# Substitutions in a minibinder against hypoxanthine phosphoribosyltransferase

The target is hypoxanthine phosphoribosyltransferase from Halanaerobium.

Target sequence: METDKNLGKIIISEKEISEKVEELATQINKDYKDKEIIIVSILKSSLYFMTDLTQMLEIPLKLDFLEISHYSDEDDSGIIRVTRDLEFSIANKEVLIIENIIRTGLTQSYLLRNLKSRNPKSLNICTFLNNTEKKLVELPVHYSGFEVKDEYLVGYGLDYKEKYRNLPYIAEYNFN

Starting binder: MTKEEYQREAFEILKEAVRQAEEAGDPLAVMELEDIHLVYIELIQEAASDEEAREFFEQHKRHVSILLN

Folding the sequences together gives this model.
Amino acid sequence: METDKNLGKIIISEKEISEKVEELATQINKDYKDKEIIIVSILKSSLYFMTDLTQMLEIPLKLDFLEISHYSDEDDSGIIRVTRDLEFSIANKEVLIIENIIRTGLTQSYLLRNLKSRNPKSLNICTFLNNTEKKLVELPVHYSGFEVKDEYLVGYGLDYKEKYRNLPYIAEYNFN
Amino acid sequence: MTKEEYQREAFEILKEAVRQAEEAGDPLAVMELEDIHLVYIELIQEAASDEEAREFFEQHKRHVSILLN
């Protein structure tokens, strides 16, 4: 019988995930009552959380996405390419950014800076996992699911080399 | 220095920092260093002036130092 030696203990079970998503959706439905929102999700890690959350929202919404490529060793320049920007204008729109996990907050701070320059009516962040001890910047997080520490996590969209995203739970990954 | 020169220097700093994190056996630090690099490359590119690019570059160096220590 094969076991995955690198897949460690379950940190957040499938049931705990489902219950937290319902809790977050309830809060968002209440706060955005009588409004419309644009959901902005960062590919690929937030796909599972975004899908579960938005199916429980009872307010009119549009989905949009951002994707940023990693640098390529091929050209050895270190230049990063934005491969997908938003499809919709967010000017005068209620915008909710969906993240799977926030650690240093630097990416989210950059996103807030960029998106604020497009003059949305409001701009808030919802994250499923939040590492409050690792922050390098001040970051307003308006909806937060679970607090996590410095573990390397996989599952529920989180990966190691594109593996484990489809686990219905969140577990530690051990590099041994 | 120009924006492009700051970006090249930032990449050299990243490569050395990643080497140190790998030597220390710290894959979480490697991931976070790559995230820092991503953000600061974009900030330098979007800087309104070479002075603002320099400020982002100096901030990049400070954040890399924090992650390595």

All structures and binding effects described here are computed, not measured.

## His37Leu

What happens when leucine replaces histidine in the binder's second helix?

Predicted binding is about the same, so the starting design remains the current lead. His37 touches target Ile80 and hydrogen-bonds to the Gly78 backbone. Leucine gives up both but meets target Tyr71, which may compensate.

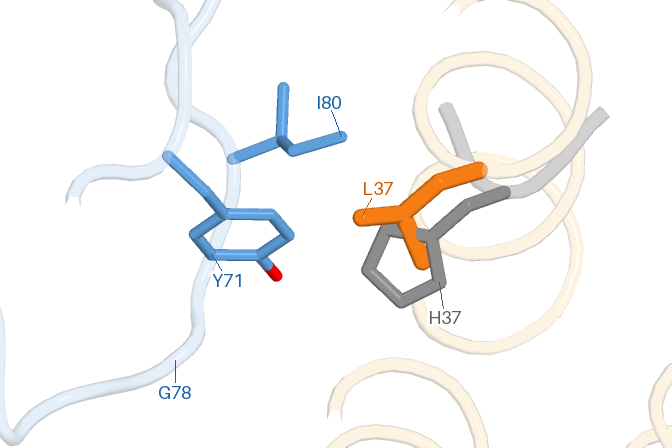
His37Leu near target Tyr71, Gly78 and Ile80, with the old side chain gray, the new orange and target residues blue. Dashes in these pictures mark polar contacts in a single prediction; only those that persist from model to model count as bonds in the text.

## Leu28His + His37Asn + Glu52Asp

How do three polar replacements fare together?

They bring a large predicted loss. Binder Leu28 originally rests against target Arg103 and Asp150, His37 meets Gly78 and Ile80, and Glu52 grazes Arg113. The variant cannot be placed reliably, and no substitution can be singled out.

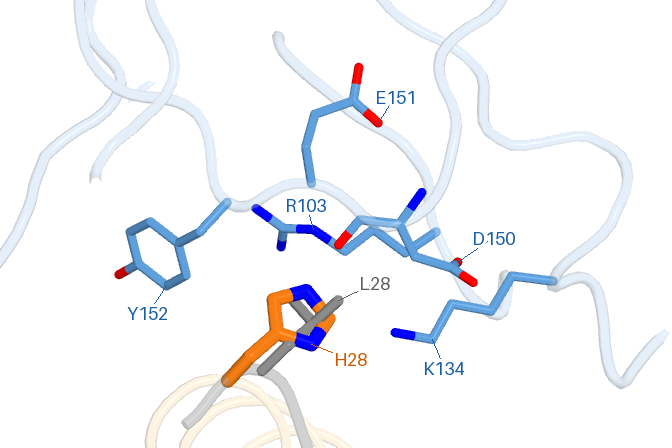
Leu28His near target Arg103, Asp150 and Tyr152.

## Leu43Phe + Glu52Asp + His63Asn

What if one binder side chain grows while two shrink?

The design ranks lower. In the current lead, Leu43 lies against target Tyr110 and Arg113, Glu52 brushes Arg113, and His63 meets Leu106 and Leu136. Either patch could be disturbed, but the new arrangement is uncertain.

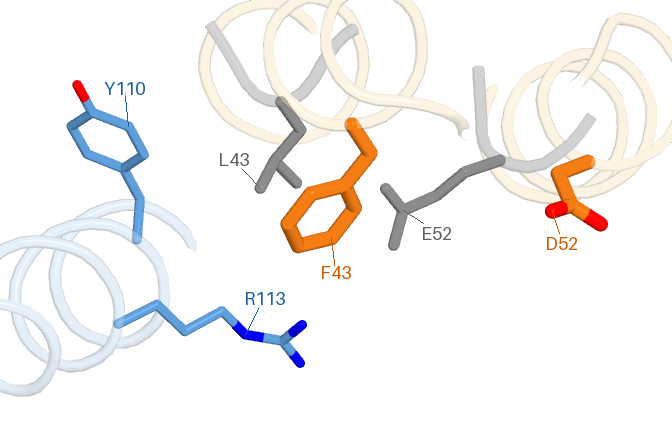
Leu43Phe + Glu52Asp beside target Tyr110 and Arg113.

## Glu32Lys

Does reversing a charge in the second helix matter?

It is predicted to be harmless, though it is not kept. Glutamate forms a salt bridge with target Lys134, whereas lysine pairs with Asp150 and touches Thr104. This region apparently offers a partner for either charge.

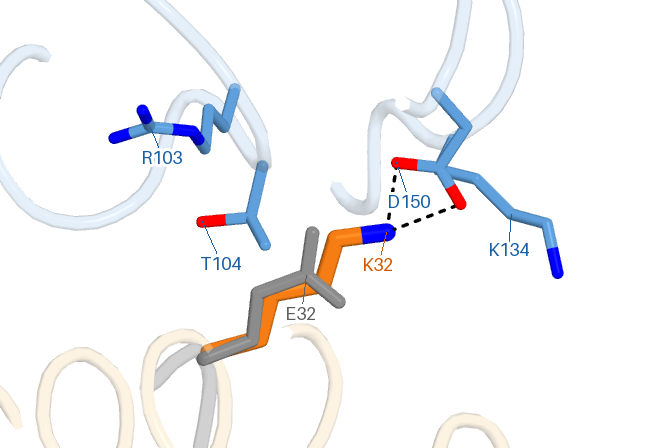
Glu32Lys among target Thr104, Lys134 and Asp150.

## Ile66Ala

What follows from trimming an isoleucine in the binder's third helix?

The modelled interaction gets weaker. Ile66 sits against target Leu136, and alanine is probably too short to preserve that hydrophobic contact, although the variant's placement is unresolved.

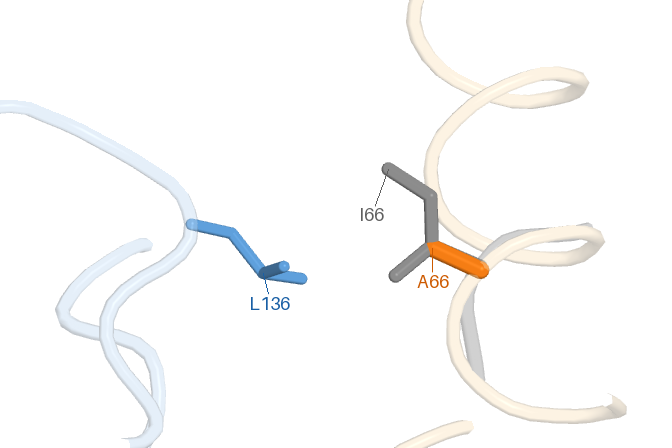
Ile66Ala beside target Leu136.

## Phe11Gln + Glu42Val + Glu46Phe

What if the first helix becomes more polar and the second more hydrophobic?

Predicted binding is weaker. Binder Phe11 originally covers target Tyr71 and the loop from Asp76 to Gly78. Both glutamates touch target Tyr110, and Glu46 hydrogen-bonds to it, which phenylalanine's side chain cannot do. Without a dependable structure or separate trials, the cause stays open.

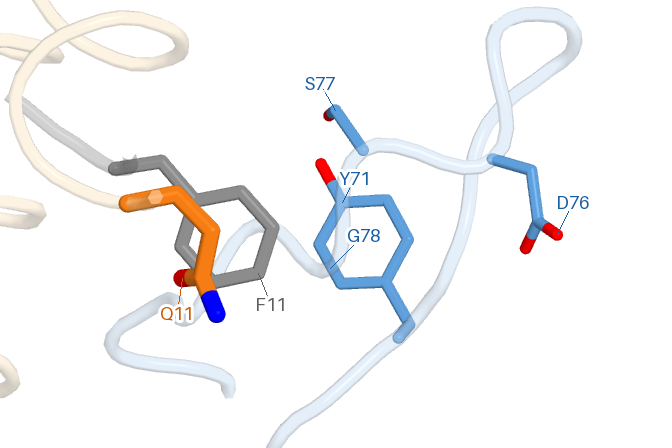
Phe11Gln near target Tyr71, Asp76, Ser77 and Gly78.

## Leu28Asp

How does an acid fare near the start of the second helix?

It is predicted to be harmful. Binder Leu28 contacts target Arg103 and Asp150. Aspartate offers less nonpolar surface and might repel Asp150, but its own contacts cannot be assigned.

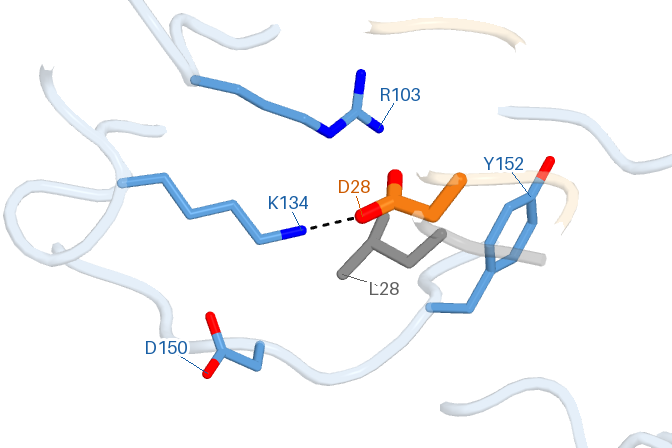
Leu28Asp near target Arg103, Lys134 and Asp150.

## Glu42Leu

What does leucine do in place of this second-helix glutamate?

It gives a large predicted gain and becomes the current lead. Glutamate touches only target Tyr110, while leucine also reaches the strand residues Ile68 and Ile80. This hydrophobic patch likely suits a nonpolar side chain better than a charge.

Elsewhere, binder Gln7 gains hydrogen bonds to the backbone of target Ser77 and Gly78, while binder His37 loses its bond to Gly78.

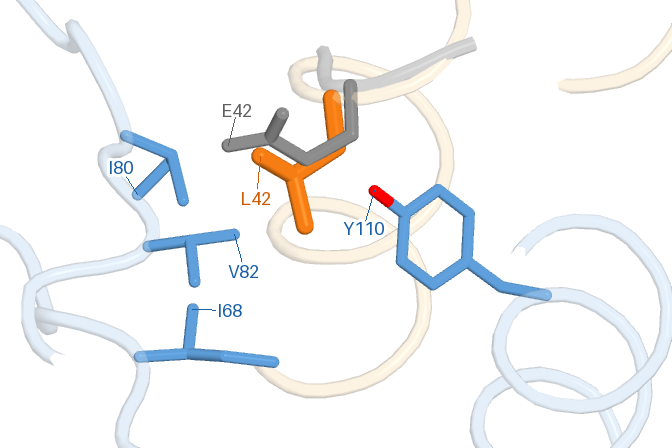
Glu42Leu among target Ile68, Ile80, Val82 and Tyr110.

## Glu46Asp

Does length matter for the acid one helical turn along?

The shorter version ranks lower. Both acids hydrogen-bond to target Tyr110, but only glutamate also packs against it, suggesting that the extra methylene contributes.

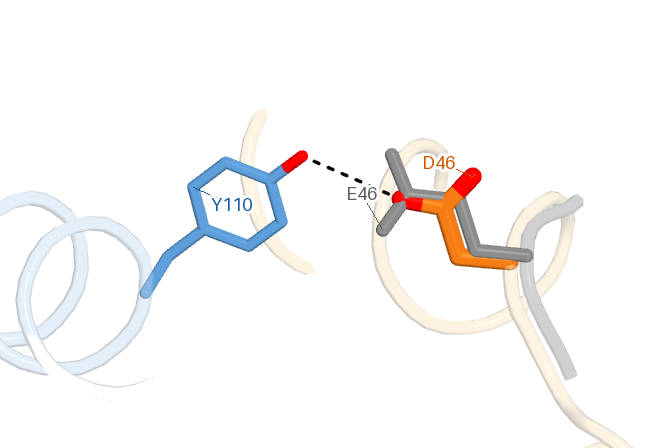
Glu46Asp beside target Tyr110.

## Glu34Asp

What about the same shortening at binder position 34?

The ranking hardly moves, and the current lead stands. Glutamate leans on target Tyr71 and hydrogen-bonds to it, whereas aspartate only skims it. That contact appears dispensable.

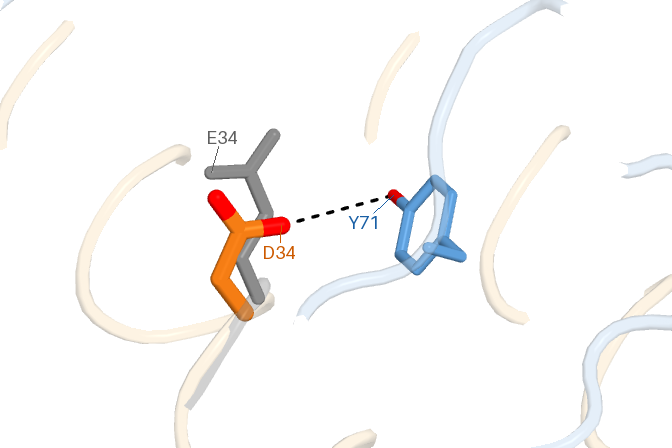
Glu34Asp beside target Tyr71.

## Leu42Lys

How does lysine compare with the binder's new leucine?

The result is a predicted loss. Lysine keeps target Tyr110 and reaches Val82 but leaves Ile68 and Ile80, and binder Gln7 loses its hydrogen bonds to the target backbone. Leucine outranks both charges here, pointing to a hydrophobic preference.

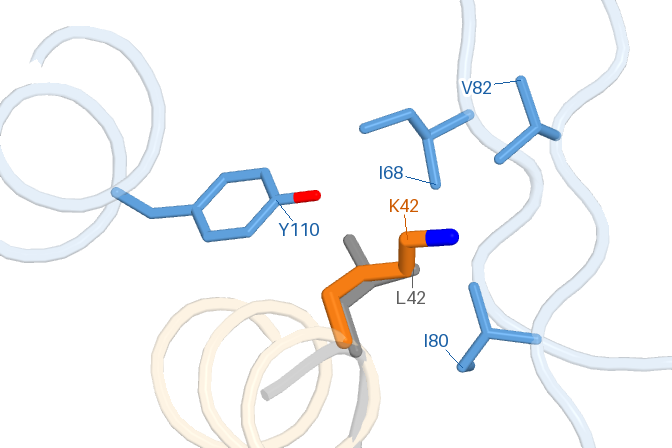
Leu42Lys among target Ile68, Ile80, Val82 and Tyr110.

## Val39His

What does histidine do midway along the second helix?

Predicted binding is far weaker. Valine nestles against target Leu106, Thr107 and Tyr110. Histidine trades Thr107 for Ser109 and hydrogen-bonds to the Leu106 backbone, while binder Ile66 loses target Leu136. The larger, polar ring may disrupt a close fit despite the added bond.

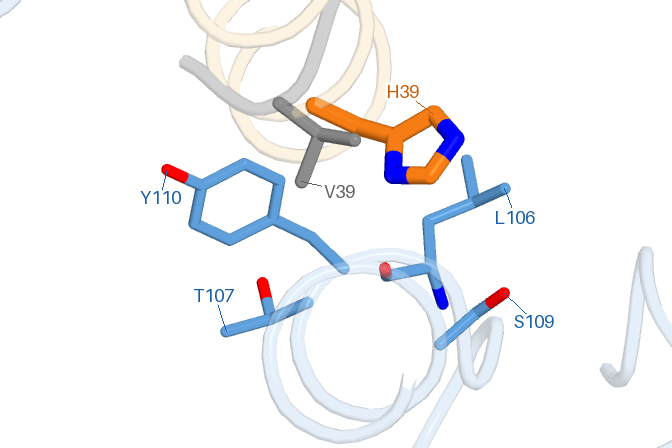
Val39His against target Leu106, Thr107, Ser109 and Tyr110.

## Asp35Glu

What comes of lengthening the acid at binder position 35?

The substitution is predicted to be helpful and joins the current lead. Aspartate has no lasting target contact. Glutamate touches and hydrogen-bonds to target Thr104 and Thr107, including the Thr107 backbone, presumably because its carboxylate reaches farther.

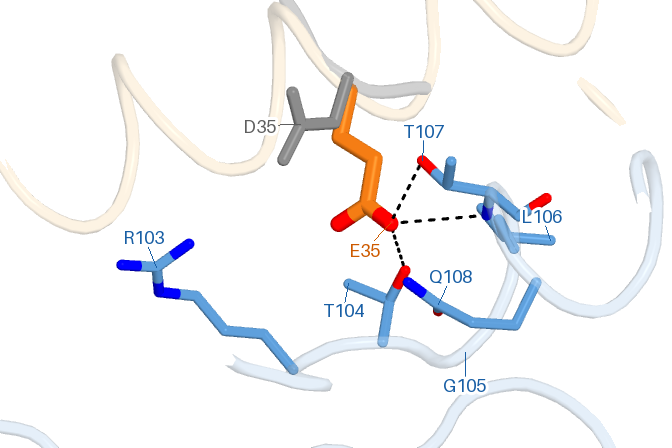
Asp35Glu beside the target segment from Arg103 to Gln108.

## Ile41Ser

How does a small polar residue fare in place of this second-helix isoleucine?

The modelled interaction gets stronger, and serine is kept. It still touches target Ile80 and adds a hydrogen bond to that residue's backbone, a plausible source of the gain. Binder His37 also regains its bond to target Gly78, and binder Leu42 reaches Arg81.

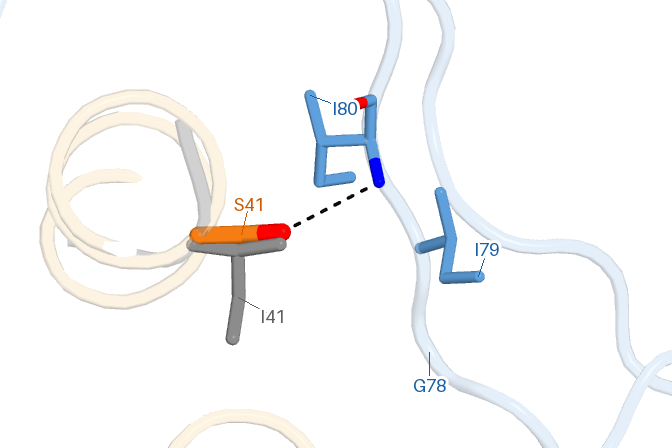
Ile41Ser beside target Gly78, Ile79 and Ile80.

## Glu32Asp + Leu38Met + Leu67Val

What do three conservative substitutions do together?

The design ranks higher, and all three carry forward. Binder Asp32 bridges to target Arg103 instead of Lys134 and avoids glutamate's closeness to the like-charged Asp150. Met38 retains target Ile68 and adds Thr107, while Val67 grazes Leu136 where leucine had no stable contact. Reduced repulsion or fuller packing could help, but their shares cannot be separated.

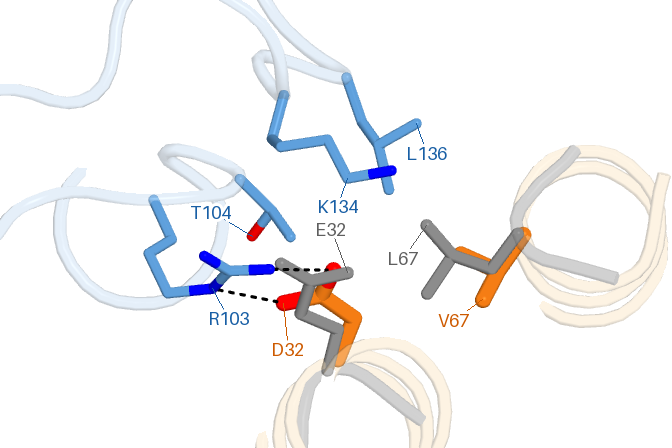
Glu32Asp + Leu67Val with target Arg103, Thr104, Lys134 and Leu136.

## Arg8Phe

Does an extra aromatic ring on the first helix change anything?

Predicted binding is essentially unchanged, and arginine stays. Neither side chain engages the target consistently, and a new contact between binder Gln7 and target Ile79 brings no evident benefit.

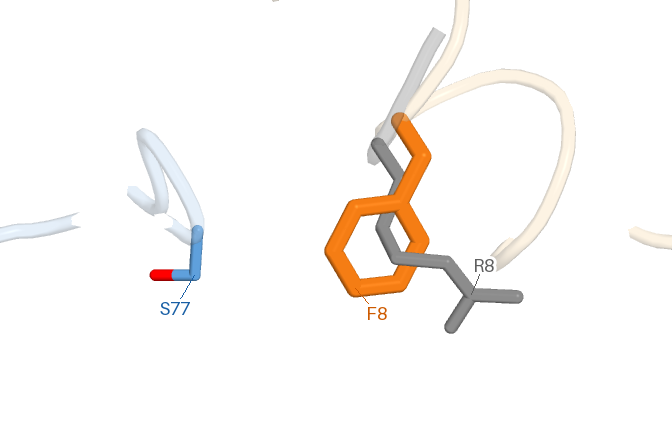
Arg8Phe near target Ser77.

## Phe11Leu

What if the first helix loses a ring instead?

The variant ranks level with the current lead and is not adopted. Phenylalanine touches target Ser77 and Gly78, while leucine touches Tyr71 and Gly78. The new packing may offset the hydrogen bonds to the target backbone that binder Gln7 and Ser41 lose.

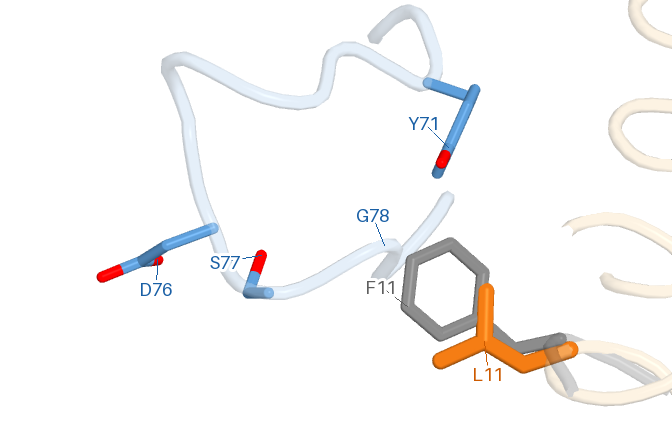
Phe11Leu near target Tyr71, Ser77 and Gly78.

## Ile36Trp

How does tryptophan fare at binder position 36?

It causes a large predicted loss. Like isoleucine, it contacts target Leu106 and Leu136, but binder His63 and Ile66 both lose Leu136. The bulky ring may push the third helix away from the target.

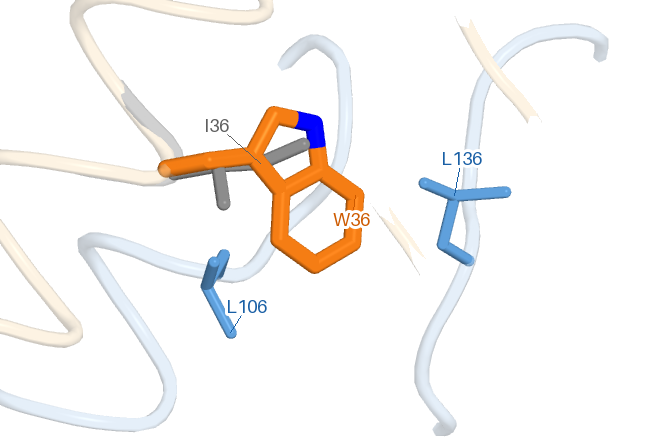
Ile36Trp beside target Leu106 and Leu136.

## Glu32Asp + Asp35Glu + Leu38Met + Ile41Ser + Glu42Leu + Leu67Val

The best design overall carries these substitutions. It ranks far higher than the start, and its interface is predicted with confidence.

Final binder: MTKEEYQREAFEILKEAVRQAEEAGDPLAVMDLEEIHMVYSLLIQEAASDEEAREFFEQHKRHVSIVLN

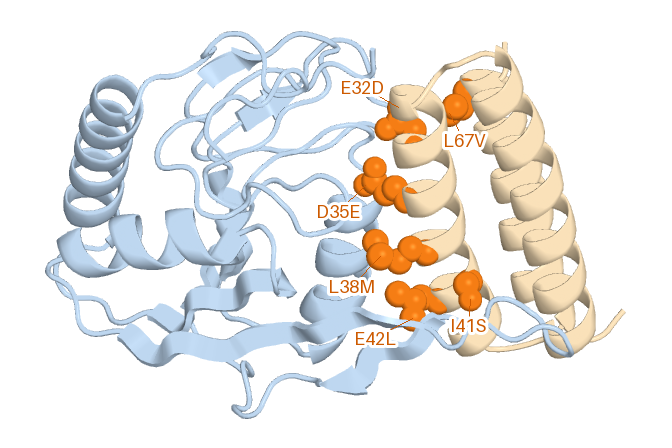
The final complex, with the target pale blue, the binder pale orange and side chains that differ from the start as orange spheres.

What, then, does this target want from a binder?

The predictions favor an interface carried by the binder's second helix. Position 42 does best with leucine, facing target Ile68, Ile80, Val82 and Tyr110. Compact hydrophobic residues suit positions 36 and 39 beside target Leu106, with binder Ile66 supporting them against Leu136.

Polar residues are favored where they reach a partner: glutamate at 35 for target Thr104 and Thr107, serine at 41 for the Ile80 backbone, and glutamate at 46 for Tyr110. Binder Asp32, Met38 and Val67 are supported only as a group. Positions 8, 11, 32, 34 and 37 tolerate the single substitutions tried.

The predictions argue against charges at binder position 42, aspartate at 28, bulky rings at 36 or 39, and shortened side chains at 46 or 66.